Designing a Minibinder Against SasA

The target was a predicted cell-wall-anchored protein, SasA (LPXTG motif), from Campylobacterales; the sequence used may represent just one domain.

Target sequence: MFENCQNFDQPLDEWDVSSVESMYGMFQHCEYFDQPLDDWDVSSVKDMFCMFDGCKRFNQPLNDWDTSSVENMGCMFRDCSSFNQPLDNWDTSNVAKMGQMFSGCSRFNQNIDRWRISKVREAHSMFSGCDSLARRSRWYPD

The site was a patch of loops toward the target's N-terminus, where aromatic side chains such as Phe8, Trp15 and Tyr24 lay among polar ones such as Gln10 and Asp16. The binder was a helical protein of 80 residues.

Starting binder sequence: NNYTEELRKELKEFLQKSIKKIEEIKSKSKVKNLRSVIEFILNILREIHKRGESSLSLESVQKIVFAHIELFEAQLRKAQ

Co-folded model of the target and the binder:
Amino acid sequence: MFENCQNFDQPLDEWDVSSVESMYGMFQHCEYFDQPLDDWDVSSVKDMFCMFDGCKRFNQPLNDWDTSSVENMGCMFRDCSSFNQPLDNWDTSNVAKMGQMFSGCSRFNQNIDRWRISKVREAHSMFSGCDSLARRSRWYPD
Amino acid sequence: NNYTEELRKELKEFLQKSIKKIEEIKSKSKVKNLRSVIEFILNILREIHKRGESSLSLESVQKIVFAHIELFEAQLRKAQ
Repeated sequence: MFENCQNFDQPLDEWDVSSVESMYGMFQHCEYFDQPLDDWDVSSVKDMFCMFDGCKRFNQPLNDWDTSSVENMGCMFRDCSSFNQPLDNWDTSNVAKMGQMFSGCSRFNQNIDRWRISKVREAHSMFSGCDSLARRSRWYPD
Repeated sequence: NNYTEELRKELKEFLQKSIKKIEEIKSKSKVKNLRSVIEFILNILREIHKRGESSLSLESVQKIVFAHIELFEAQLRKAQ
């Protein structure tokens, strides 16, 4: 467990991430992580693979993120069992990978039908274990 | 299974060197806000190092470490 990720005294939302291109596994396995990130400028980020994988307590608003450069969202919220925030404003037009993105998000129940999926080539097991999800997105083939 | 253990040794050495380098910068840092960023990154790298032989591939750990180093370098540039 990455329990030490939760003991920072300083808010992370003050960090300047505007030039960062990779958030690959940035908070992976930080089980207790739940800090505000909504002010982060993620417009340069291309890779969010596993960014919050295993963040069981995480439930912060992210809907204002500029995701237009992101290409990989695979496993991004895997096992985020507390996560239930709107994501309908996300620009997913460049995303190629979404496999397991919400796998194990037992509380997730948000409408993402507006997402553009034309470049998506991996989306397997995207909603496995989403026990609170009333209906899978219309664009999801299973 | 010897090549798998050789890869894990390489990862362990890479993580150890990365942690030492960041610790040296932390000890010499004059900017307080940079210290909290460095401590965050060190905690994650220490946890990866502690768990490094388990479920993560060498490629995945390298990508995680490089992303954290990029975050650290971005804070250094903004602190100047």

All structures and effects on binding described here were computational predictions, and none was measured.

The starting binder engaged the site through two helices. On helix 2, Ser36, Val37 and Phe40 lay against the target's Gln10, Trp15 and Phe8, respectively. Helix 3 ran from the target's Tyr24, past Met26 and Trp15, to Asp16, which formed a salt bridge with binder Lys78. Each mutant was built on, and compared with, the best design up to that point, called the parent sequence. Mutations always refer to the binder.

1. The E39K/S60N form of the binder was predicted to grip the target less tightly. Position 39, on helix 2, had no stable contact with either charge, and on helix 3 Asn60 hydrogen-bonded to the target's Tyr24 just as serine had. The binder shifted, however: its Val37 left target Trp15, its Ile44 left target Cys5, and its Glu53 came near target Asp53. Lost packing and repulsion between the acids may have outweighed new contacts with target Gln28 and His29, though neither mutation was tested alone.

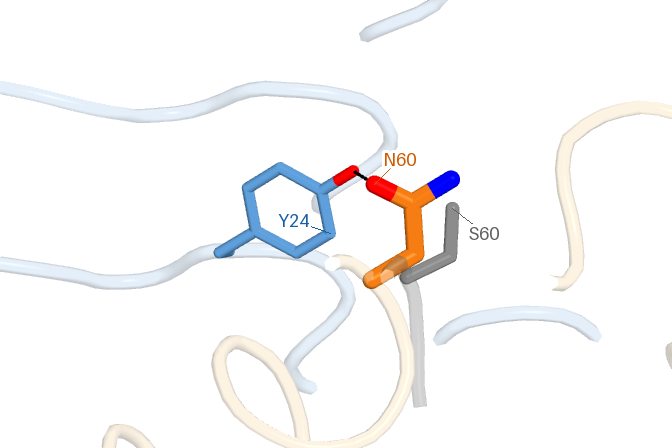
S60N beside target Tyr24, with the old side chain in gray, the new one in orange and target residues in blue. Here and below, any dashes link polar atoms that lie close in one sampled model; the text follows the consensus of the predictions, so the two can differ.

2. The K63V variant was predicted to lose much of its affinity. Lys63, on helix 3, had rested against the target's Tyr24, whereas the valine mutant could not be placed reliably on the target. Lysine's long methylene chain can lie across an aromatic ring. Valine is shorter, branched and less comfortable in a helix, any of which could have mattered.

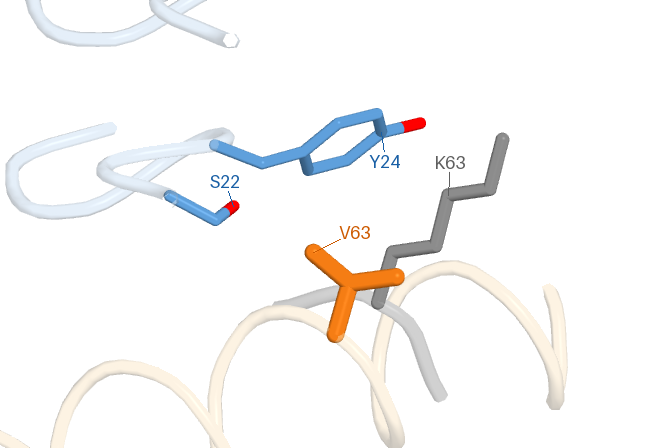
K63V with target Ser22 and Tyr24.

3. For N43R/A74R, the computed consequence for complex formation was a large loss. Asn43 on helix 2 had packed against target Asn4, and Ala74 on helix 3 had only grazed target Asp16 and Ser19. The mutant had no dependable binding geometry. Two long, charged side chains may have crowded the interface, but their effects could not be separated.

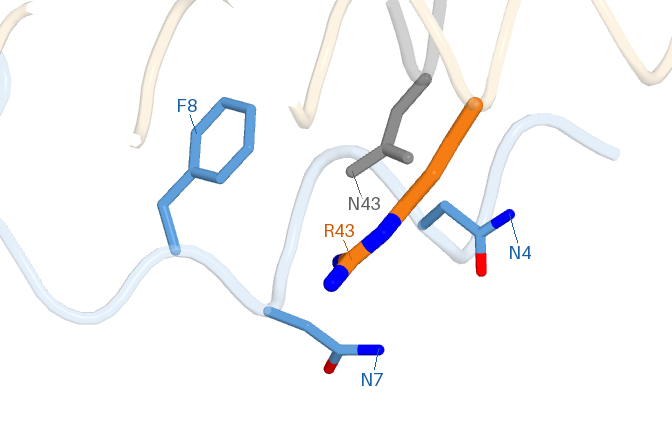
N43R, overlaid on the parent's pose, with target Asn4, Asn7 and Phe8.

4. L56F left the design a stronger binder in the prediction. Leu56, in the loop between helices 2 and 3, had scarcely reached target Gln28, while phenylalanine packed against target Met1. Binder Lys78 also gained a hydrogen bond to the backbone of target Glu14. The broad, flat ring probably reached nonpolar surface that leucine could not. This mutant became the parent sequence.

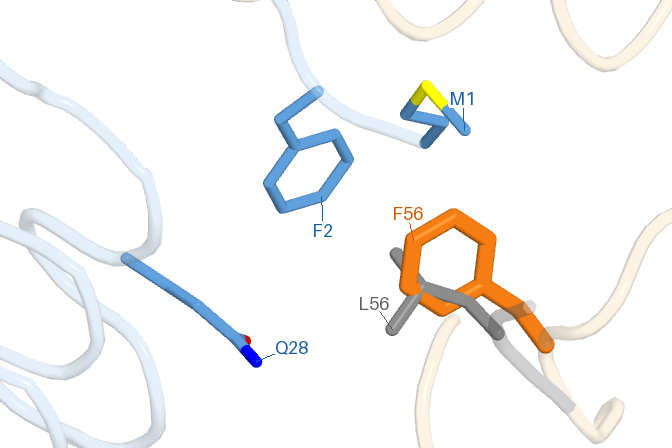
L56F with target Met1, Phe2 and Gln28.

5. Adding Q75F was expected to make binding much weaker. Gln75, on helix 3, had both packed against target Trp15 and hydrogen-bonded to the backbone of target Asp16. With phenylalanine, no convincing complex emerged. A ring might seem a natural partner for tryptophan, but it is bulkier than glutamine and cannot satisfy a backbone polar group, which may explain the loss.

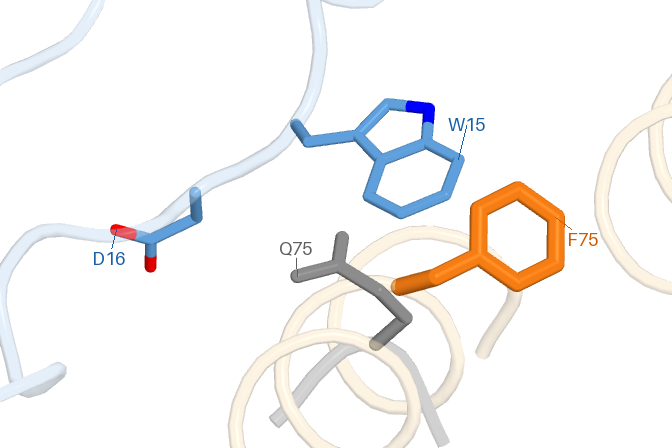
Q75F with target Trp15 and Asp16.

6. The I48V/L71E form was modelled as holding the target far less tightly. Ile48, on helix 2, had made no lasting contact, but Leu71, on helix 3, had nestled against target Trp15 and Met26. The mutant's position on the target was uncertain. Burying a carboxylate among nonpolar groups costs it its water, so L71E was the likelier cause, although I48V could have contributed.

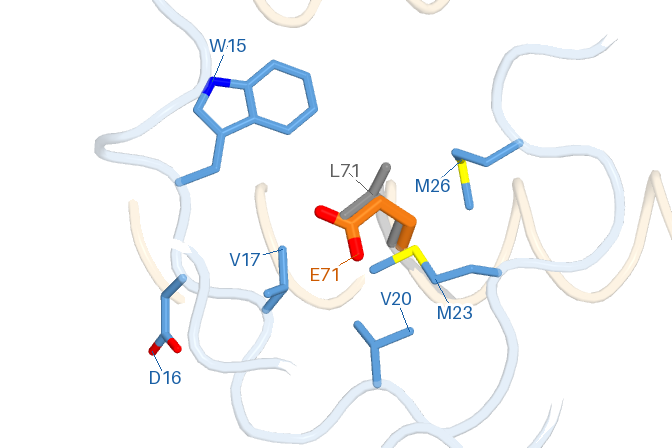
L71E, overlaid on the parent's pose, with target residues including Trp15, Val20 and Met26.

7. The S60H/Q62M variant gained a great deal of predicted affinity. In the parent sequence, Ser60 only brushed target Tyr24. His60 hydrogen-bonded to target Tyr24 and Gln28 and packed against Tyr24, Phe49 and Cys50. Position 62, also on helix 3, stayed off the target before and after. Nearby, binder Phe56 picked up target His29, and binder Phe40 added target Trp15 and Phe27. An imidazole offers both a flat face and polar nitrogens, which suits this mixed surface, so His60 was the more plausible source of the gain, though it was not isolated. Both mutations entered the parent sequence.

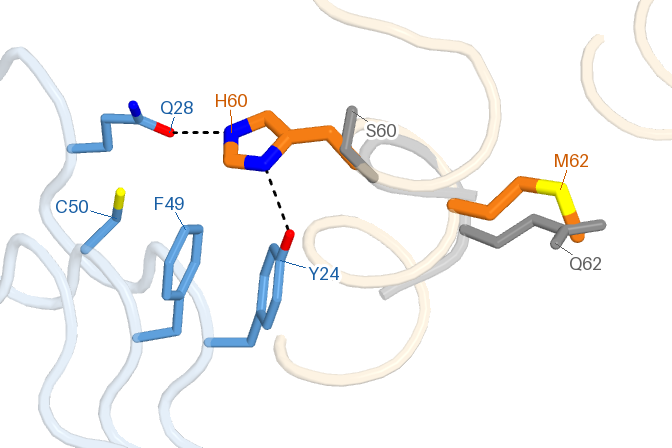
S60H/Q62M with target Tyr24, Gln28, Phe49 and Cys50.

8. With K32E/K63R, complex formation was predicted to suffer badly. Position 32, on helix 2, made no persistent contact either way, and Arg63 lay against target Tyr24 as lysine had. Binder Phe40 lost target Trp15 and Phe27, while binder Asn33 and Gln75 moved onto Trp15. These exchanges did not readily explain so large a loss. The target is acidic overall, so the added negative charge was one possible factor.

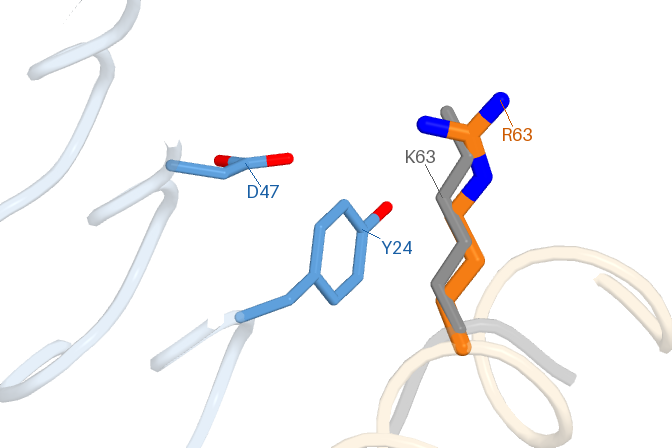
K63R with target Tyr24 and Asp47.

9. F56S left a weaker binder, as computed. The loop's Phe56 had been lying against target Gln28 and His29, and serine kept no regular contact. The binder shifted, bringing its Asn33 to target Gln10 and Pro11 while its Val37 and Phe40 lost Trp15. Like the comparison with leucine, this suggested that a large ring at position 56 helped to seat the loop.

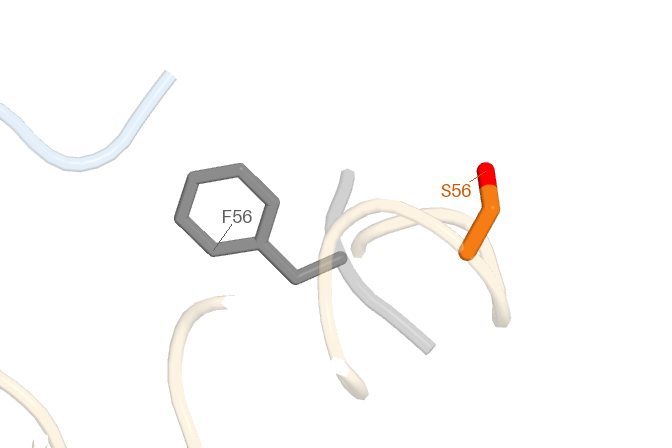
F56S, with no target residue near enough to be drawn.

10. Introducing E47M/A67H was expected to weaken binding greatly. Glu47 on helix 2 had packed against target Phe2, and Ala67 on helix 3 against target Ser22. No trustworthy arrangement of the complex was found for the mutant. Where alanine already touches the target there may be little room for histidine, but the loss of Glu47 could not be excluded as a cause.

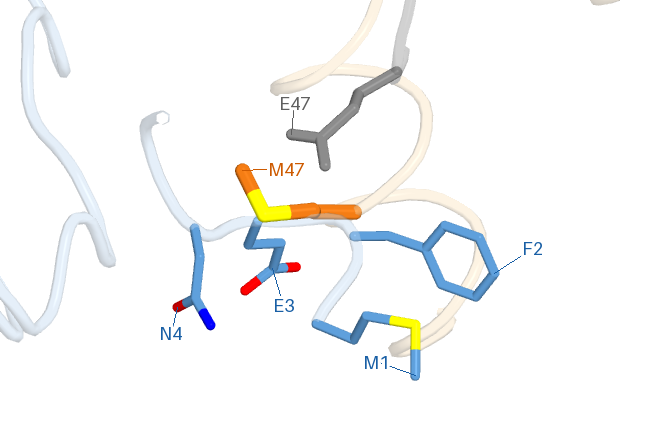
E47M, overlaid on the parent's pose, with target Met1, Phe2, Glu3 and Asn4.

11. The K28Q form was predicted to grip the target much less tightly. Position 28 lay on helix 1 and had no sustained contact as lysine or glutamine. Elsewhere, binder Phe40 lost target Phe27 and binder Gln75 regained target Trp15. These small changes did not account for the result; an indirect effect on charge or on the binder's fold was possible.

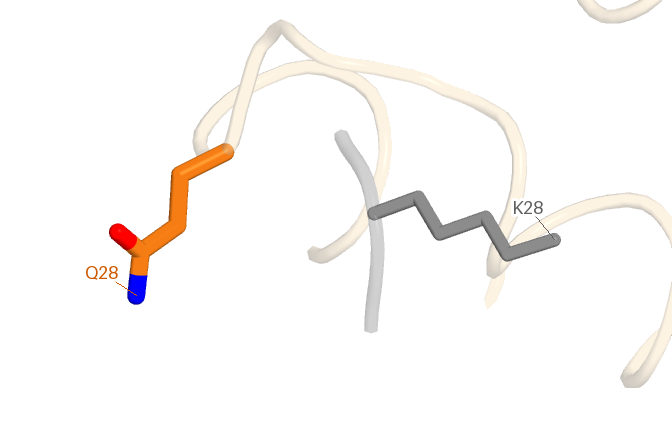
K28Q, with no target residue within drawing range.

12. The F40S/E47D variant roughly kept its predicted affinity. Phe40 had packed against target Cys5, Phe8, Trp15 and Phe27, whereas serine touched Asn4 and Phe8. Shortening Glu47 to aspartate moved its contact from target Phe2 to Met1. Binder Asn33, Ser36 and Ile64 gained packing against target Trp15, Asn7 and Gly25, respectively, perhaps compensating for the missing ring. The parent sequence was retained.

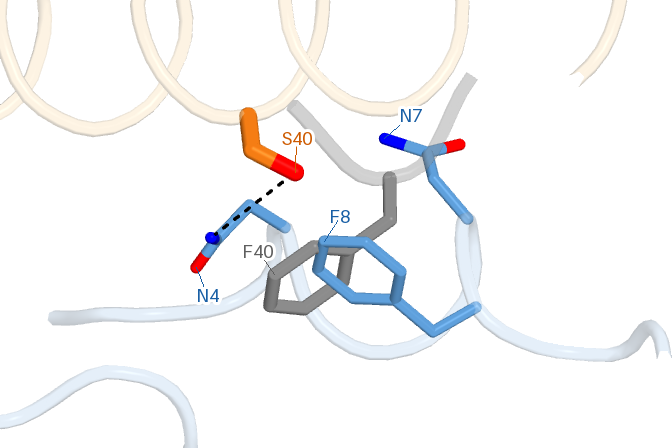
F40S with target Asn4, Asn7 and Phe8.

13. For K32R, the modelled effect on complex formation was a large loss. Lys32 had stayed clear of the target, and arginine only skimmed target Gln10. The contacts offered no explanation. Since the charge was preserved, charge alone could not account for both substitutions tried at this position.

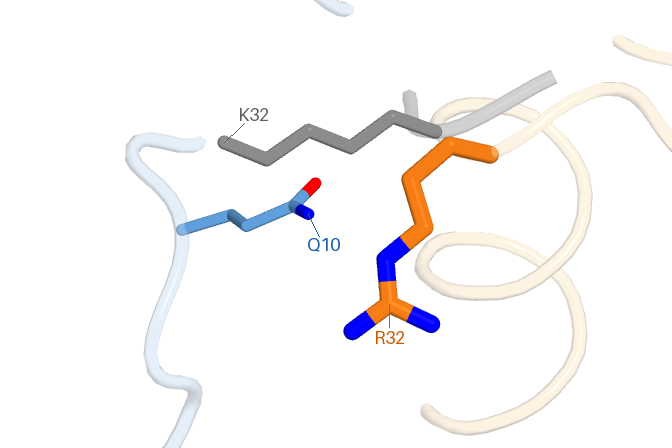
K32R with target Gln10.

14. F40S on its own left an about equally good binder in the prediction. Of the ring's former partners, serine kept only target Phe8, and binder His60 lost target Phe49. Again, binder Asn33 settled against target Trp15 and binder Ser36 against Asn7, here with a hydrogen bond to its backbone. A residue with extensive contacts thus appeared replaceable, probably because its neighbours could take over. The parent sequence kept Phe40.

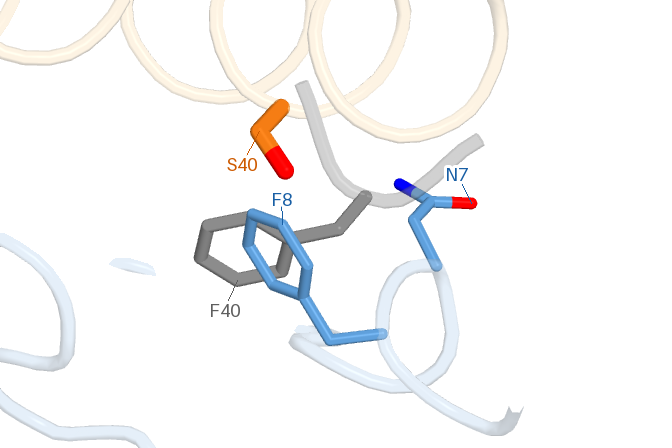
F40S with target Asn7 and Phe8.

15. Adding S36W/K50M was expected to make binding far weaker. On helix 2, Trp36 kept serine's contact with target Gln10 and reached Phe8 as well, while position 50 remained away from the target. Binder Phe40 lost target Trp15, and binder Gln75 gained it. The bulky indole may have disturbed the seating of the helix, or removing Lys50 may have acted indirectly.

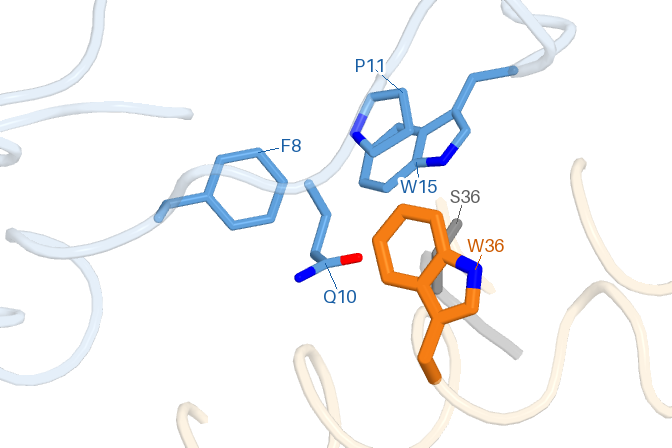
S36W with target Phe8, Gln10, Pro11 and Trp15.

16. The F56Y form was computed to hold the target less tightly. Tyrosine still packed against target His29 and added a hydrogen bond to it, but gave up phenylalanine's packing against Gln28. A hydroxyl must shed water to bond at an interface, and here the new bond apparently did not repay that cost and the lost packing.

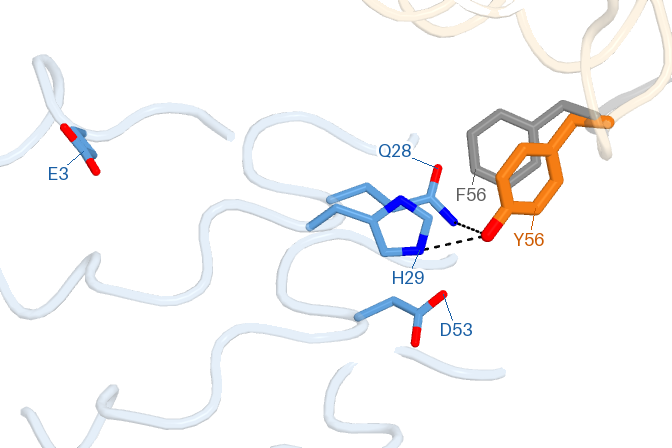
F56Y with target Glu3, Gln28, His29 and Asp53.

17. The F40L/K63R variant lost much of its predicted affinity. Leu40 retained target Cys5 and Phe8 but not Trp15 or Phe27, and Arg63 again lay on target Tyr24. Because even serine was tolerated at position 40, reduced size there was an unconvincing explanation. K63R was shared with mutant 8, which cast suspicion on arginine, although it was never tested alone.

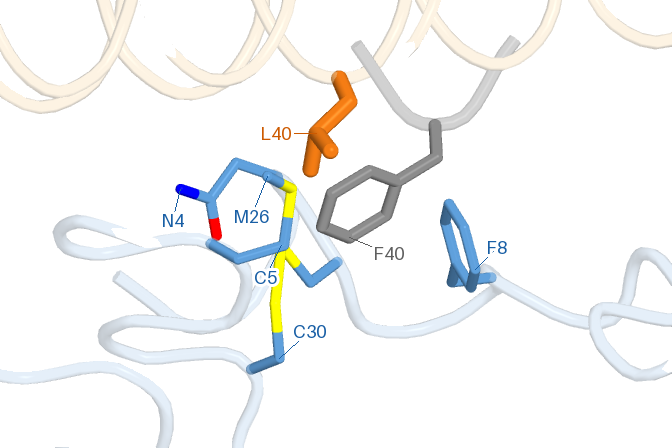
F40L with target residues including Cys5, Phe8 and Met26.

18. For I41V/S57P, the predicted consequence for complex formation was a gain. Ile41, on helix 2, had made no consistent contact, whereas valine packed against target Met1. Position 57, in the loop, stayed off the target as both serine and proline. The binder shifted, and its Asn33 now packed against target Trp15 and hydrogen-bonded to it and to the Pro11 backbone. Binder Phe40 lost Trp15 and Phe27, and binder Glu47 lost Phe2. Proline may have stiffened the loop, and the smaller valine may have let the helix reseat, but neither was examined separately. Both mutations were kept.

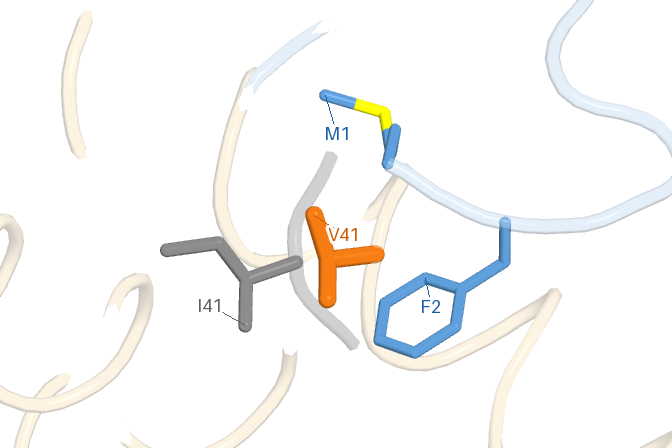
I41V with target Met1 and Phe2.

Mutant 18 was the best design overall. It carried I41V/L56F/S57P/S60H/Q62M, had a confidently modelled interface, and was predicted to bind far better than the starting design.

Final binder sequence: NNYTEELRKELKEFLQKSIKKIEEIKSKSKVKNLRSVIEFVLNILREIHKRGESSFPLEHVMKIVFAHIELFEAQLRKAQ

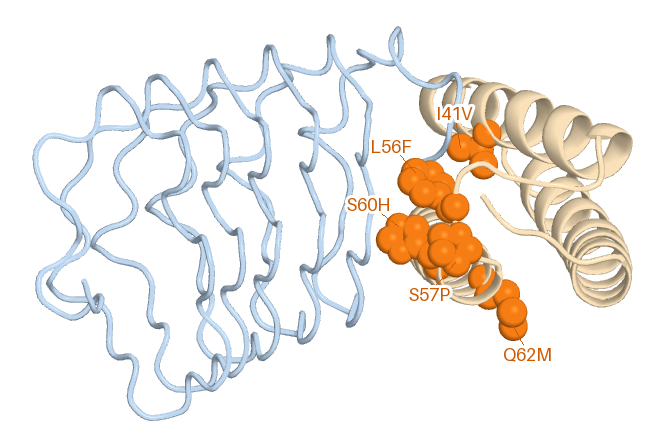
The final complex, with the target in pale blue, the binder in pale orange and side chains that differ from the start as orange spheres.

For this target, the predictions favored nonpolar packing bordered by well-placed polar groups. In the final model, binder Val37, Phe40, Val41, Ile44, Leu45 and Ile48 together covered target Met1, Phe2, Cys5 and Phe8. Binder Asn33 hydrogen-bonded to target Trp15, and binder Arg51, Ser54 and Ser55 engaged target Glu3. Most of these positions were not probed individually, and position 40 tolerated serine in an earlier parent sequence.

In the binder's loop, the predictions preferred a plain aromatic ring, Phe56, over leucine, serine or tyrosine beside target Phe2, Gln28 and His29. On helix 3, they favored His60 (introduced with Met62) and the long Lys63 against target Tyr24, a small Ala67 by Ser22, a nonpolar Leu71 on Trp15 and Met26, and a polar Gln75 at the Asp16 backbone. Binder Lys78 supplied the salt bridge to that aspartate.

The predictions argued most directly against valine at binder position 63 and phenylalanine at 75. Less certainly, since the mutations came in pairs, they discouraged an acid at 71, arginine at 63, and bulky replacements at 36, 43, 67 or 74. They also favored leaving Lys28 and Lys32 alone, although neither had a stable contact with the target.